The target is an anticodon-binding domain-containing protein.

Target sequence: MLHRAILGSVERFMSVLIEHYAGAFPTWLAPVQAVVIPIADRHLDYAYEVKKTLLATSLPGAQSLRIEIDEARESMQKKIRNAQMQKIPYMLVIGDKEAENGTVAVRRRSGGDLGTLPVSELAERLKTEVLTRSDLA

Starting minibinder sequence: DEIEELEEKLEELLRRFIMLFNEFMRLISKDPSKRSKKEKEYIPKLVDELFDLYIEIKPVMAELERKERERALAQ

All structures and outcomes described here are computed predictions, and none has been measured in an experiment.

The first mutant changes the binder's phenylalanine 24 to leucine, methionine 25 to glutamine and proline 44 to histidine. On helix 1, Phe24 rests against target Val16, Leu17 and His20, and Met25 against Val16, while Pro44 on helix 2 grazes target Asp135. The mutant is a poorer predicted binder than the template, meaning the best design so far, here the starting sequence. No reliable bound arrangement emerges. Losing the aromatic ring may matter, but the three replacements cannot be separated.

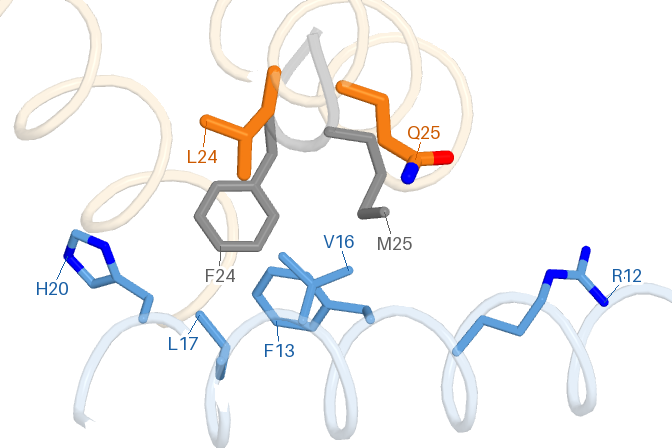
Phenylalanine 24 to leucine and methionine 25 to glutamine near target Val16, Leu17 and His20, with old side chains gray, new ones orange and target residues blue. In every panel, a dashed line is a polar contact in that particular model; a bond that most other predictions lack is treated as absent in the text.

Glutamate 11 to arginine is paired with phenylalanine 51 to valine. In the template, Glu11 touches target Leu2, and Phe51 on helix 2 sits among target Phe13, Trp28 and Leu29. The pair is predicted to be damaging and is dropped. The binder's placement becomes uncertain, possibly because valine is too small to fill that hydrophobic patch.

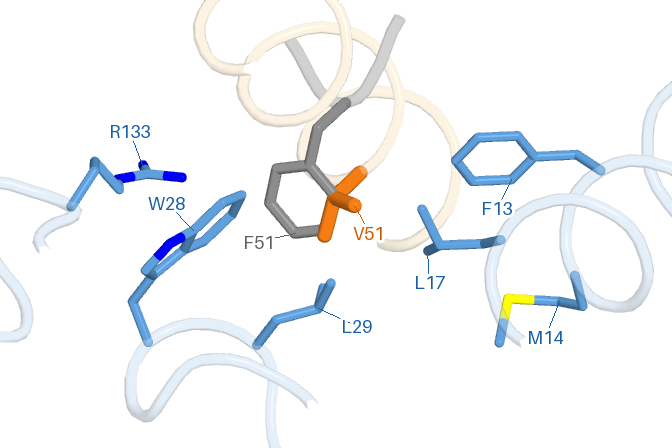
Phenylalanine 51 to valine, with target Phe13, Trp28 and Leu29.

The next mutant takes phenylalanine 17 to tyrosine, phenylalanine 21 to methionine and aspartate 52 to leucine. Between them the two rings cover target Ser9, Val10, Arg12 and Phe13, and the aspartate forms a salt bridge with target Arg133. By the score this mutant is inferior, so the template stands. With no dependable complex to inspect, a buried hydroxyl and a lost charge pair are only candidate explanations.

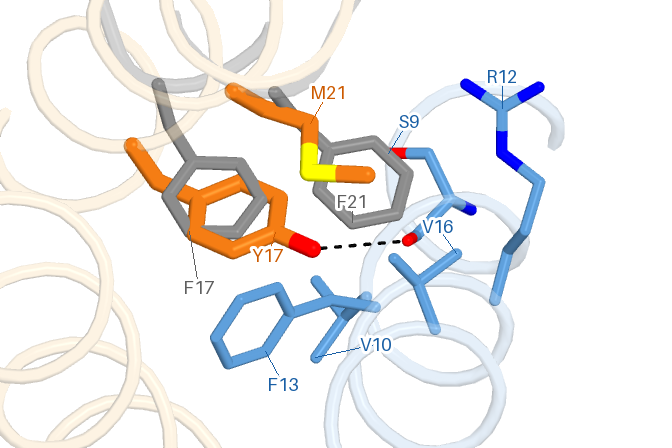
Phenylalanine 17 to tyrosine and phenylalanine 21 to methionine, beside target Ser9, Val10, Arg12 and Phe13.

On helix 2, proline 44 to histidine comes with tyrosine 54 to valine. The proline is peripheral, whereas the tyrosine lies on target Val10, Phe13 and Met14. Binding is predicted to be weaker, and neither replacement is kept. The binder has no well-defined position. Valine may reach too little of this nonpolar surface, or the histidine may be at fault.

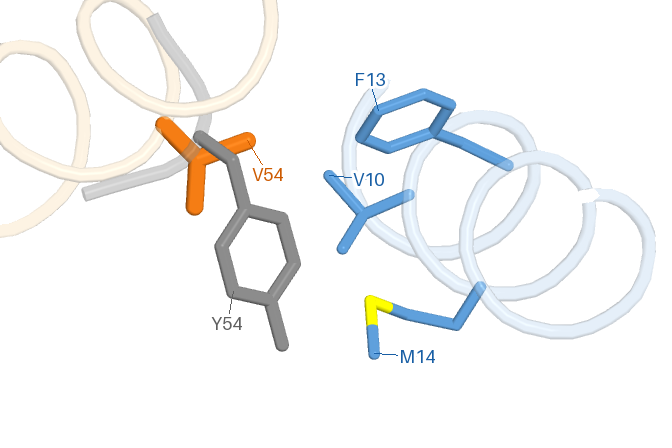
Tyrosine 54 to valine, facing target Val10, Phe13 and Met14.

Leucine 50 to glycine alters a single helix 2 residue that leans on target Phe13. The replacement is computed to be unfavorable and is discarded. No trustworthy binding mode is found. Glycine offers no side chain to the target's ring and tends to loosen helices, and either effect could account for the loss.

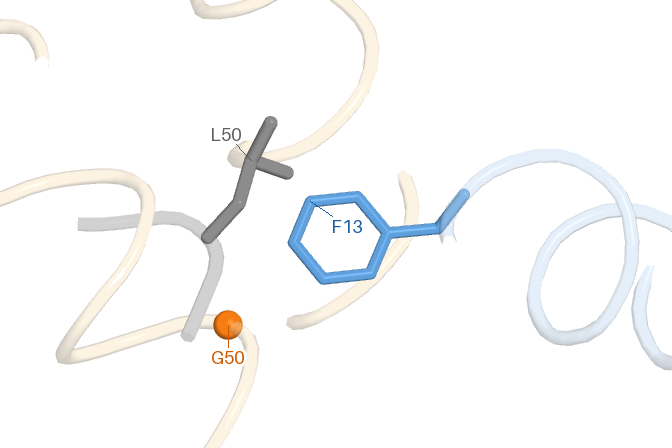
Leucine 50 to glycine, next to target Phe13.

Another mutant combines proline 44 to tyrosine with tyrosine 54 to leucine. The template's Pro44 only brushes target Asp135, and its Tyr54 covers target Val10, Phe13 and Met14. The result is a poorer predicted binder, leaving the template unchanged. Its contacts cannot be read with confidence. Every mutant lacking Pro44 has fared worse so far, so the leucine need not be responsible.

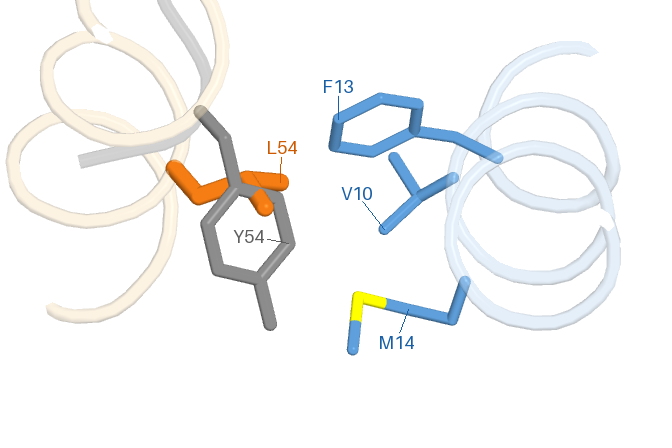
Tyrosine 54 to leucine, with target Val10, Phe13 and Met14.

Aspartate 48 to alanine is tried with tyrosine 54 to isoleucine. Binder Asp48 meets target Arg133 through packing, a salt bridge and a backbone hydrogen bond, and the tyrosine lies across target Val10, Phe13 and Met14. This mutant is predicted to bind far more tightly and becomes the template. Its Ala48 keeps the backbone bond and touches target Trp28, while its Ile54 retains target Val10 and Phe13. Helix 1 trades several contacts, with Phe24 gaining target Phe13 and Leu14 losing target Leu7, for example. Smaller nonpolar side chains may let the helices seat better, though neither replacement can be credited alone.

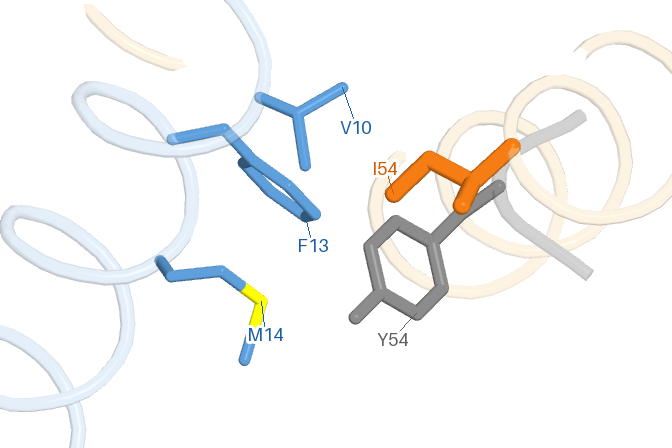
Tyrosine 54 to isoleucine, opposite target Val10, Phe13 and Met14.

In helix 1, glutamate 11 to arginine accompanies phenylalanine 21 to threonine. The glutamate contacts target Leu2, and the phenylalanine now spans target Arg12, Phe13 and Val16. Together they are predicted to be advantageous, and both enter the template. Binder Arg11 still touches target Leu2, as binder Glu7 now does, and the threonine keeps only target Phe13. Further along, binder Phe24 gains target Leu17 and binder Ile28 gains target Val16, suggesting that removing a bulky ring lets its neighbors approach.

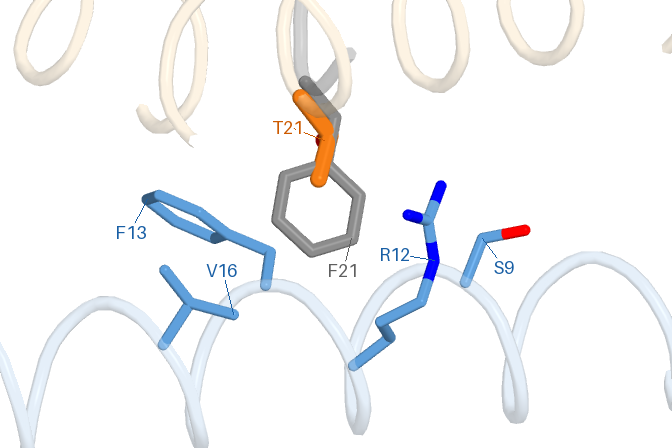
Phenylalanine 21 to threonine, near target Arg12, Phe13 and Val16.

Arginine 35 to histidine, in the binder's loop, is combined with aspartate 52 to glycine. The arginine hardly reaches target His20, and the aspartate pairs with target Arg133. The mutant is inferior by the score and is set aside. Neither new residue holds a lasting contact, and binder Ala48 loses its backbone bond to Arg133. A weaker hold on that target arginine is the likely cost.

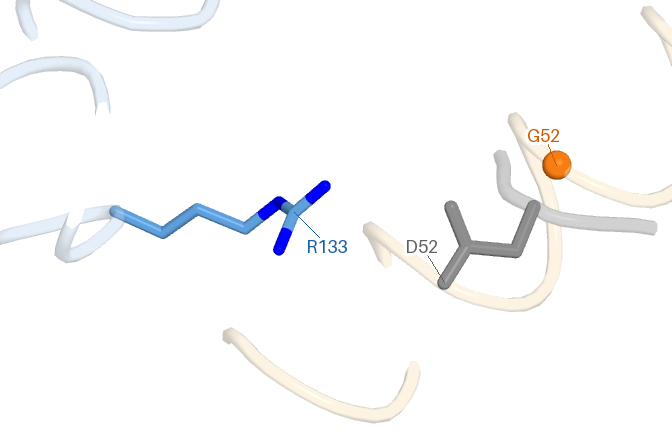
Aspartate 52 to glycine, with target Arg133.

Isoleucine 28 to leucine changes a residue late in helix 1 that contacts target Val16 and His20. Weaker binding is predicted, so the template keeps isoleucine. The leucine touches only His20. That one lost contact may not be the explanation; since the two residues are isomers, the site may prefer a side chain that branches close to the backbone.

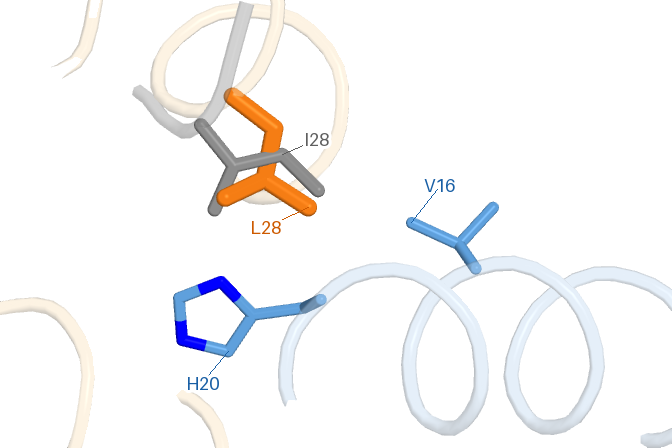
Isoleucine 28 to leucine, beside target Val16 and His20.

Three helix 1 replacements come together: isoleucine 18 to aspartate, methionine 25 to glutamine and isoleucine 28 to threonine. The template's Ile18 skims target Ser9 and Arg12, its Met25 touches target Val16, and its Ile28 touches target Val16 and His20. The mutant is a better predicted binder and takes over as the template. The aspartate hydrogen-bonds to target Ser9, the glutamine bonds to target Arg12 while staying against Val16, and the threonine keeps target His20. Binder Thr21 also gains target Arg12, and binder Ile43 gains target His20. Polar partners plausibly suit this polar edge, although their individual contributions are unknown.

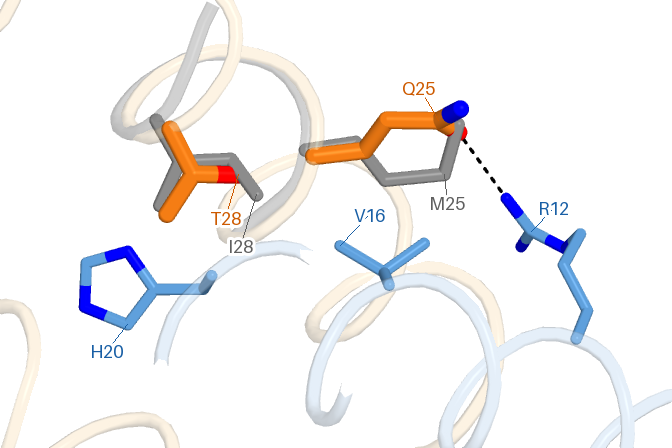
Methionine 25 to glutamine and isoleucine 28 to threonine, with target Arg12, Val16 and His20.

The following mutant carries phenylalanine 17 to histidine, valine 47 to alanine and aspartate 52 to glutamine. The phenylalanine sits on target Ser9, Val10 and Phe13, the valine on target Leu17 and Trp28, and the aspartate bridges to target Arg133. The combination is computed to be strongly unfavorable and is not kept. It yields no credible complex, perhaps because it weakens two hydrophobic contacts and removes a charge at once.

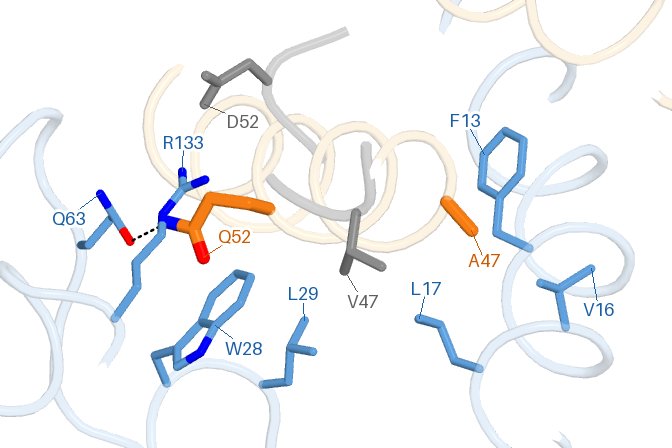
Valine 47 to alanine and aspartate 52 to glutamine, near target Leu17, Trp28 and Arg133.

Arginine 11 to tryptophan and aspartate 52 to tryptophan put a large ring on each helix. By now the arginine makes only glancing contact with target Leu2, while the aspartate still pairs with target Arg133. The mutant is predicted to bind much more weakly, and the template stays. Binder Trp11 lies against target Leu2 and Ala5, but binder Trp52 finds no stable partner. The backbone bond to Arg133 disappears, as do the contacts of binder Ile43 with target His20 and binder Phe51 with target Trp28. These helix 2 losses probably outweigh the added packing.

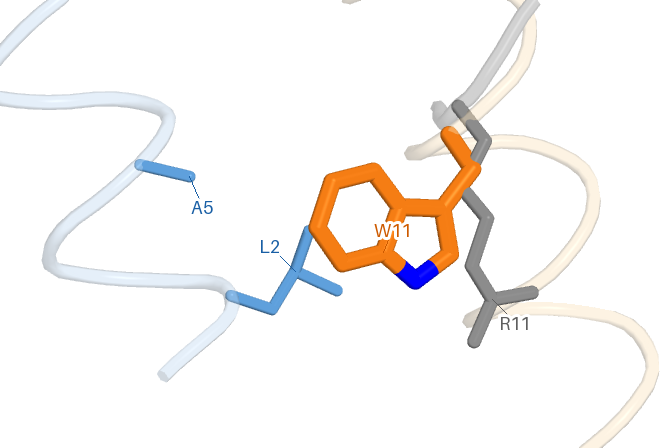
Arginine 11 to tryptophan, beside target Leu2 and Ala5.

Phenylalanine 17 to valine is joined by alanine 48 to tyrosine. The phenylalanine covers target Ser9, Val10 and Phe13, and the alanine fits against target Trp28 and Arg133, with a backbone bond to the latter. This pair is predicted to be severely damaging and is dropped. The valine scarcely reaches Ser9, the tyrosine touches only Arg133, and binder Asp52 loses its salt bridge. One site appears underfilled and the other crowded.

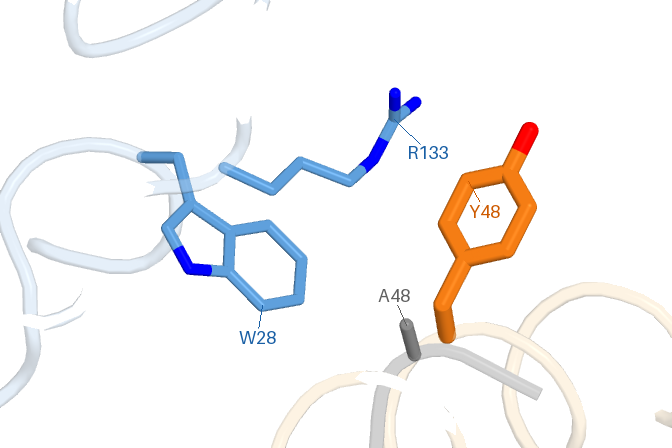
Alanine 48 to tyrosine, with target Trp28 and Arg133.

Alanine 48 to serine, made alone, adds a hydroxyl to the same small residue beside target Trp28 and Arg133. The mutant is superior by the score and is adopted as the template. Serine gives up alanine's packing contacts but keeps the backbone bond and adds another hydrogen bond to Arg133. That extra bond, made with little added bulk, is the likely source of the gain.

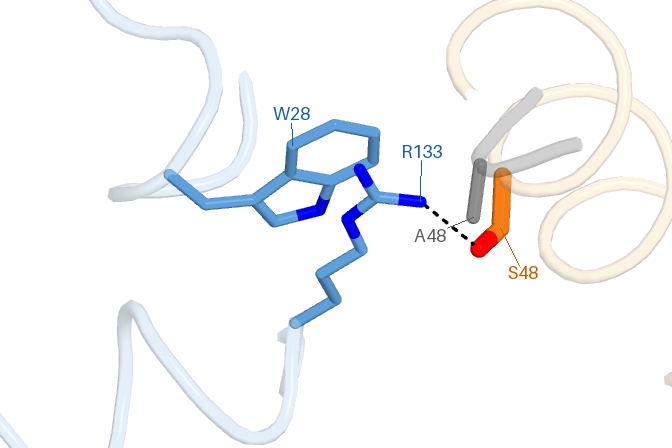
Alanine 48 to serine, next to target Trp28 and Arg133.

Aspartate 52 to glutamate lengthens the side chain that pairs with target Arg133 by one methylene group. The replacement is computed to be unfavorable, so aspartate remains. The salt bridge survives and binder Ser48 even gains packing against Arg133, so the contacts do not explain the result. A longer, more flexible chain may be costlier to hold in place.

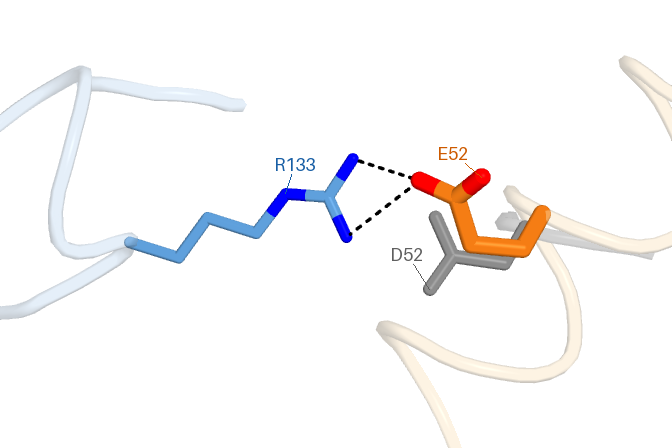
Aspartate 52 to glutamate, facing target Arg133.

Phenylalanine 17 to aspartate is tested with phenylalanine 51 to tryptophan. The first ring contacts target Ser9, Val10 and Phe13, and the second target Phe13, Leu17, Trp28 and Leu29. A far poorer predicted binder results, and the template is retained. The new aspartate only brushes Ser9, while the tryptophan keeps all its site's partners except Leu17. Binder Thr21 and Phe24 both lose target Phe13, and binder Asp18 swaps its bond to target Ser9 for a salt bridge with target Arg12. A charge facing the hydrophobic center is the likelier cause, though it is not isolated here.

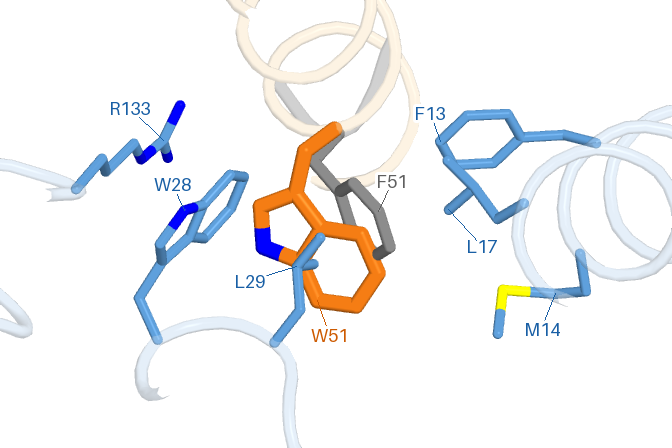
Phenylalanine 51 to tryptophan, among target Phe13, Leu17, Trp28 and Leu29.

On helix 2, aspartate 52 to serine comes with methionine 61 to glutamate. The aspartate bridges to target Arg133, and the methionine lies on target His3 and Ile6. The mutant is predicted to bind more weakly and is not carried forward. The serine hydrogen-bonds to Arg133, and the glutamate bonds to His3 while still touching Ile6, but binder Glu65 loses its hold on target His3. Seemingly one histidine partner just displaces another, while a neutral bond stands in for a charge pair.

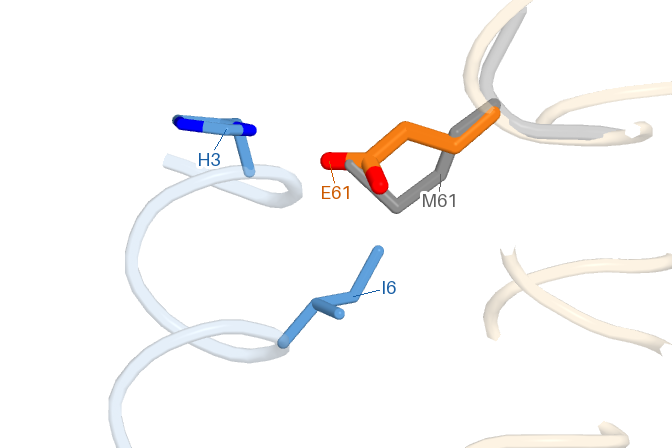
Methionine 61 to glutamate, with target His3 and Ile6.

Glutamine 25 to asparagine is paired with threonine 28 to proline. The glutamine bonds to target Arg12 and touches target Val16, and the threonine rests on target His20. These replacements are predicted to be highly damaging and are left out. The binder cannot be placed reliably. Proline may distort helix 1, and asparagine may be too short to reach the target's arginine.

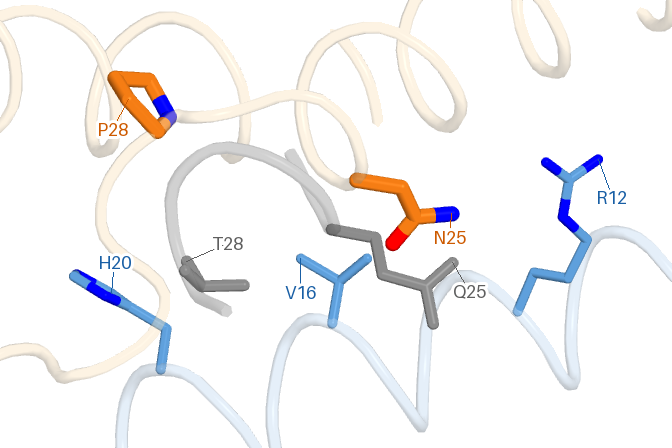
Glutamine 25 to asparagine and threonine 28 to proline, near target Arg12, Val16 and His20.

The best design overall is the template established by alanine 48 to serine. Relative to the start, it carries glutamate 11 to arginine, isoleucine 18 to aspartate, phenylalanine 21 to threonine, methionine 25 to glutamine, isoleucine 28 to threonine, aspartate 48 to serine and tyrosine 54 to isoleucine. It is a far better predicted binder than the starting sequence, and its interface is modelled with confidence.

Final sequence: DEIEELEEKLRELLRRFDMLTNEFQRLTSKDPSKRSKKEKEYIPKLVSELFDLIIEIKPVMAELERKERERALAQ

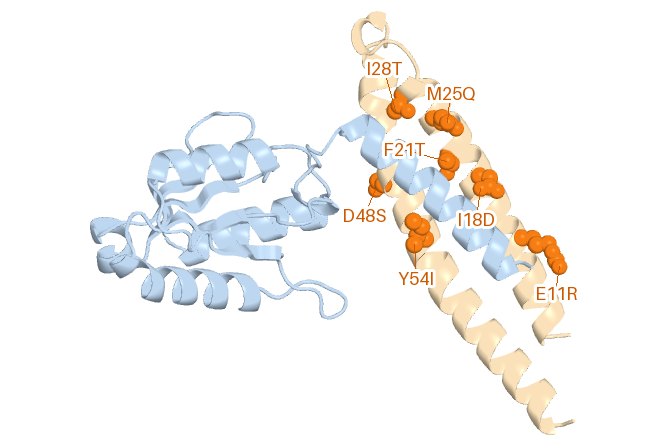
The whole final complex, with the target pale blue, the binder pale orange and side chains that differ from the start as orange spheres.

The predictions favor a binder that surrounds target Phe13 with hydrophobic side chains and extends that cover to target Val10, Leu17, Trp28 and Leu29. Binder Phe17, Phe24 and Phe51 supply the rings, supported by aliphatic Val47, Leu50 and Ile54, with a compact threonine at position 21. Of these, only Leu50 is tested alone. At the edge, polar residues are favored: binder Asp18 for target Ser9, binder Gln25 for target Arg12 and binder Thr28 against target His20. Target Arg133 is best served by a small hydrogen-bonding serine at binder position 48 and by aspartate at 52, where even glutamate does worse.

The predictions disfavor glycine at binder position 50 and leucine at 28. On the weaker evidence of combined replacements, they also argue against small or polar residues at 17, bulk at 48, proline at 28, and replacing the binder's Pro44 or Phe51.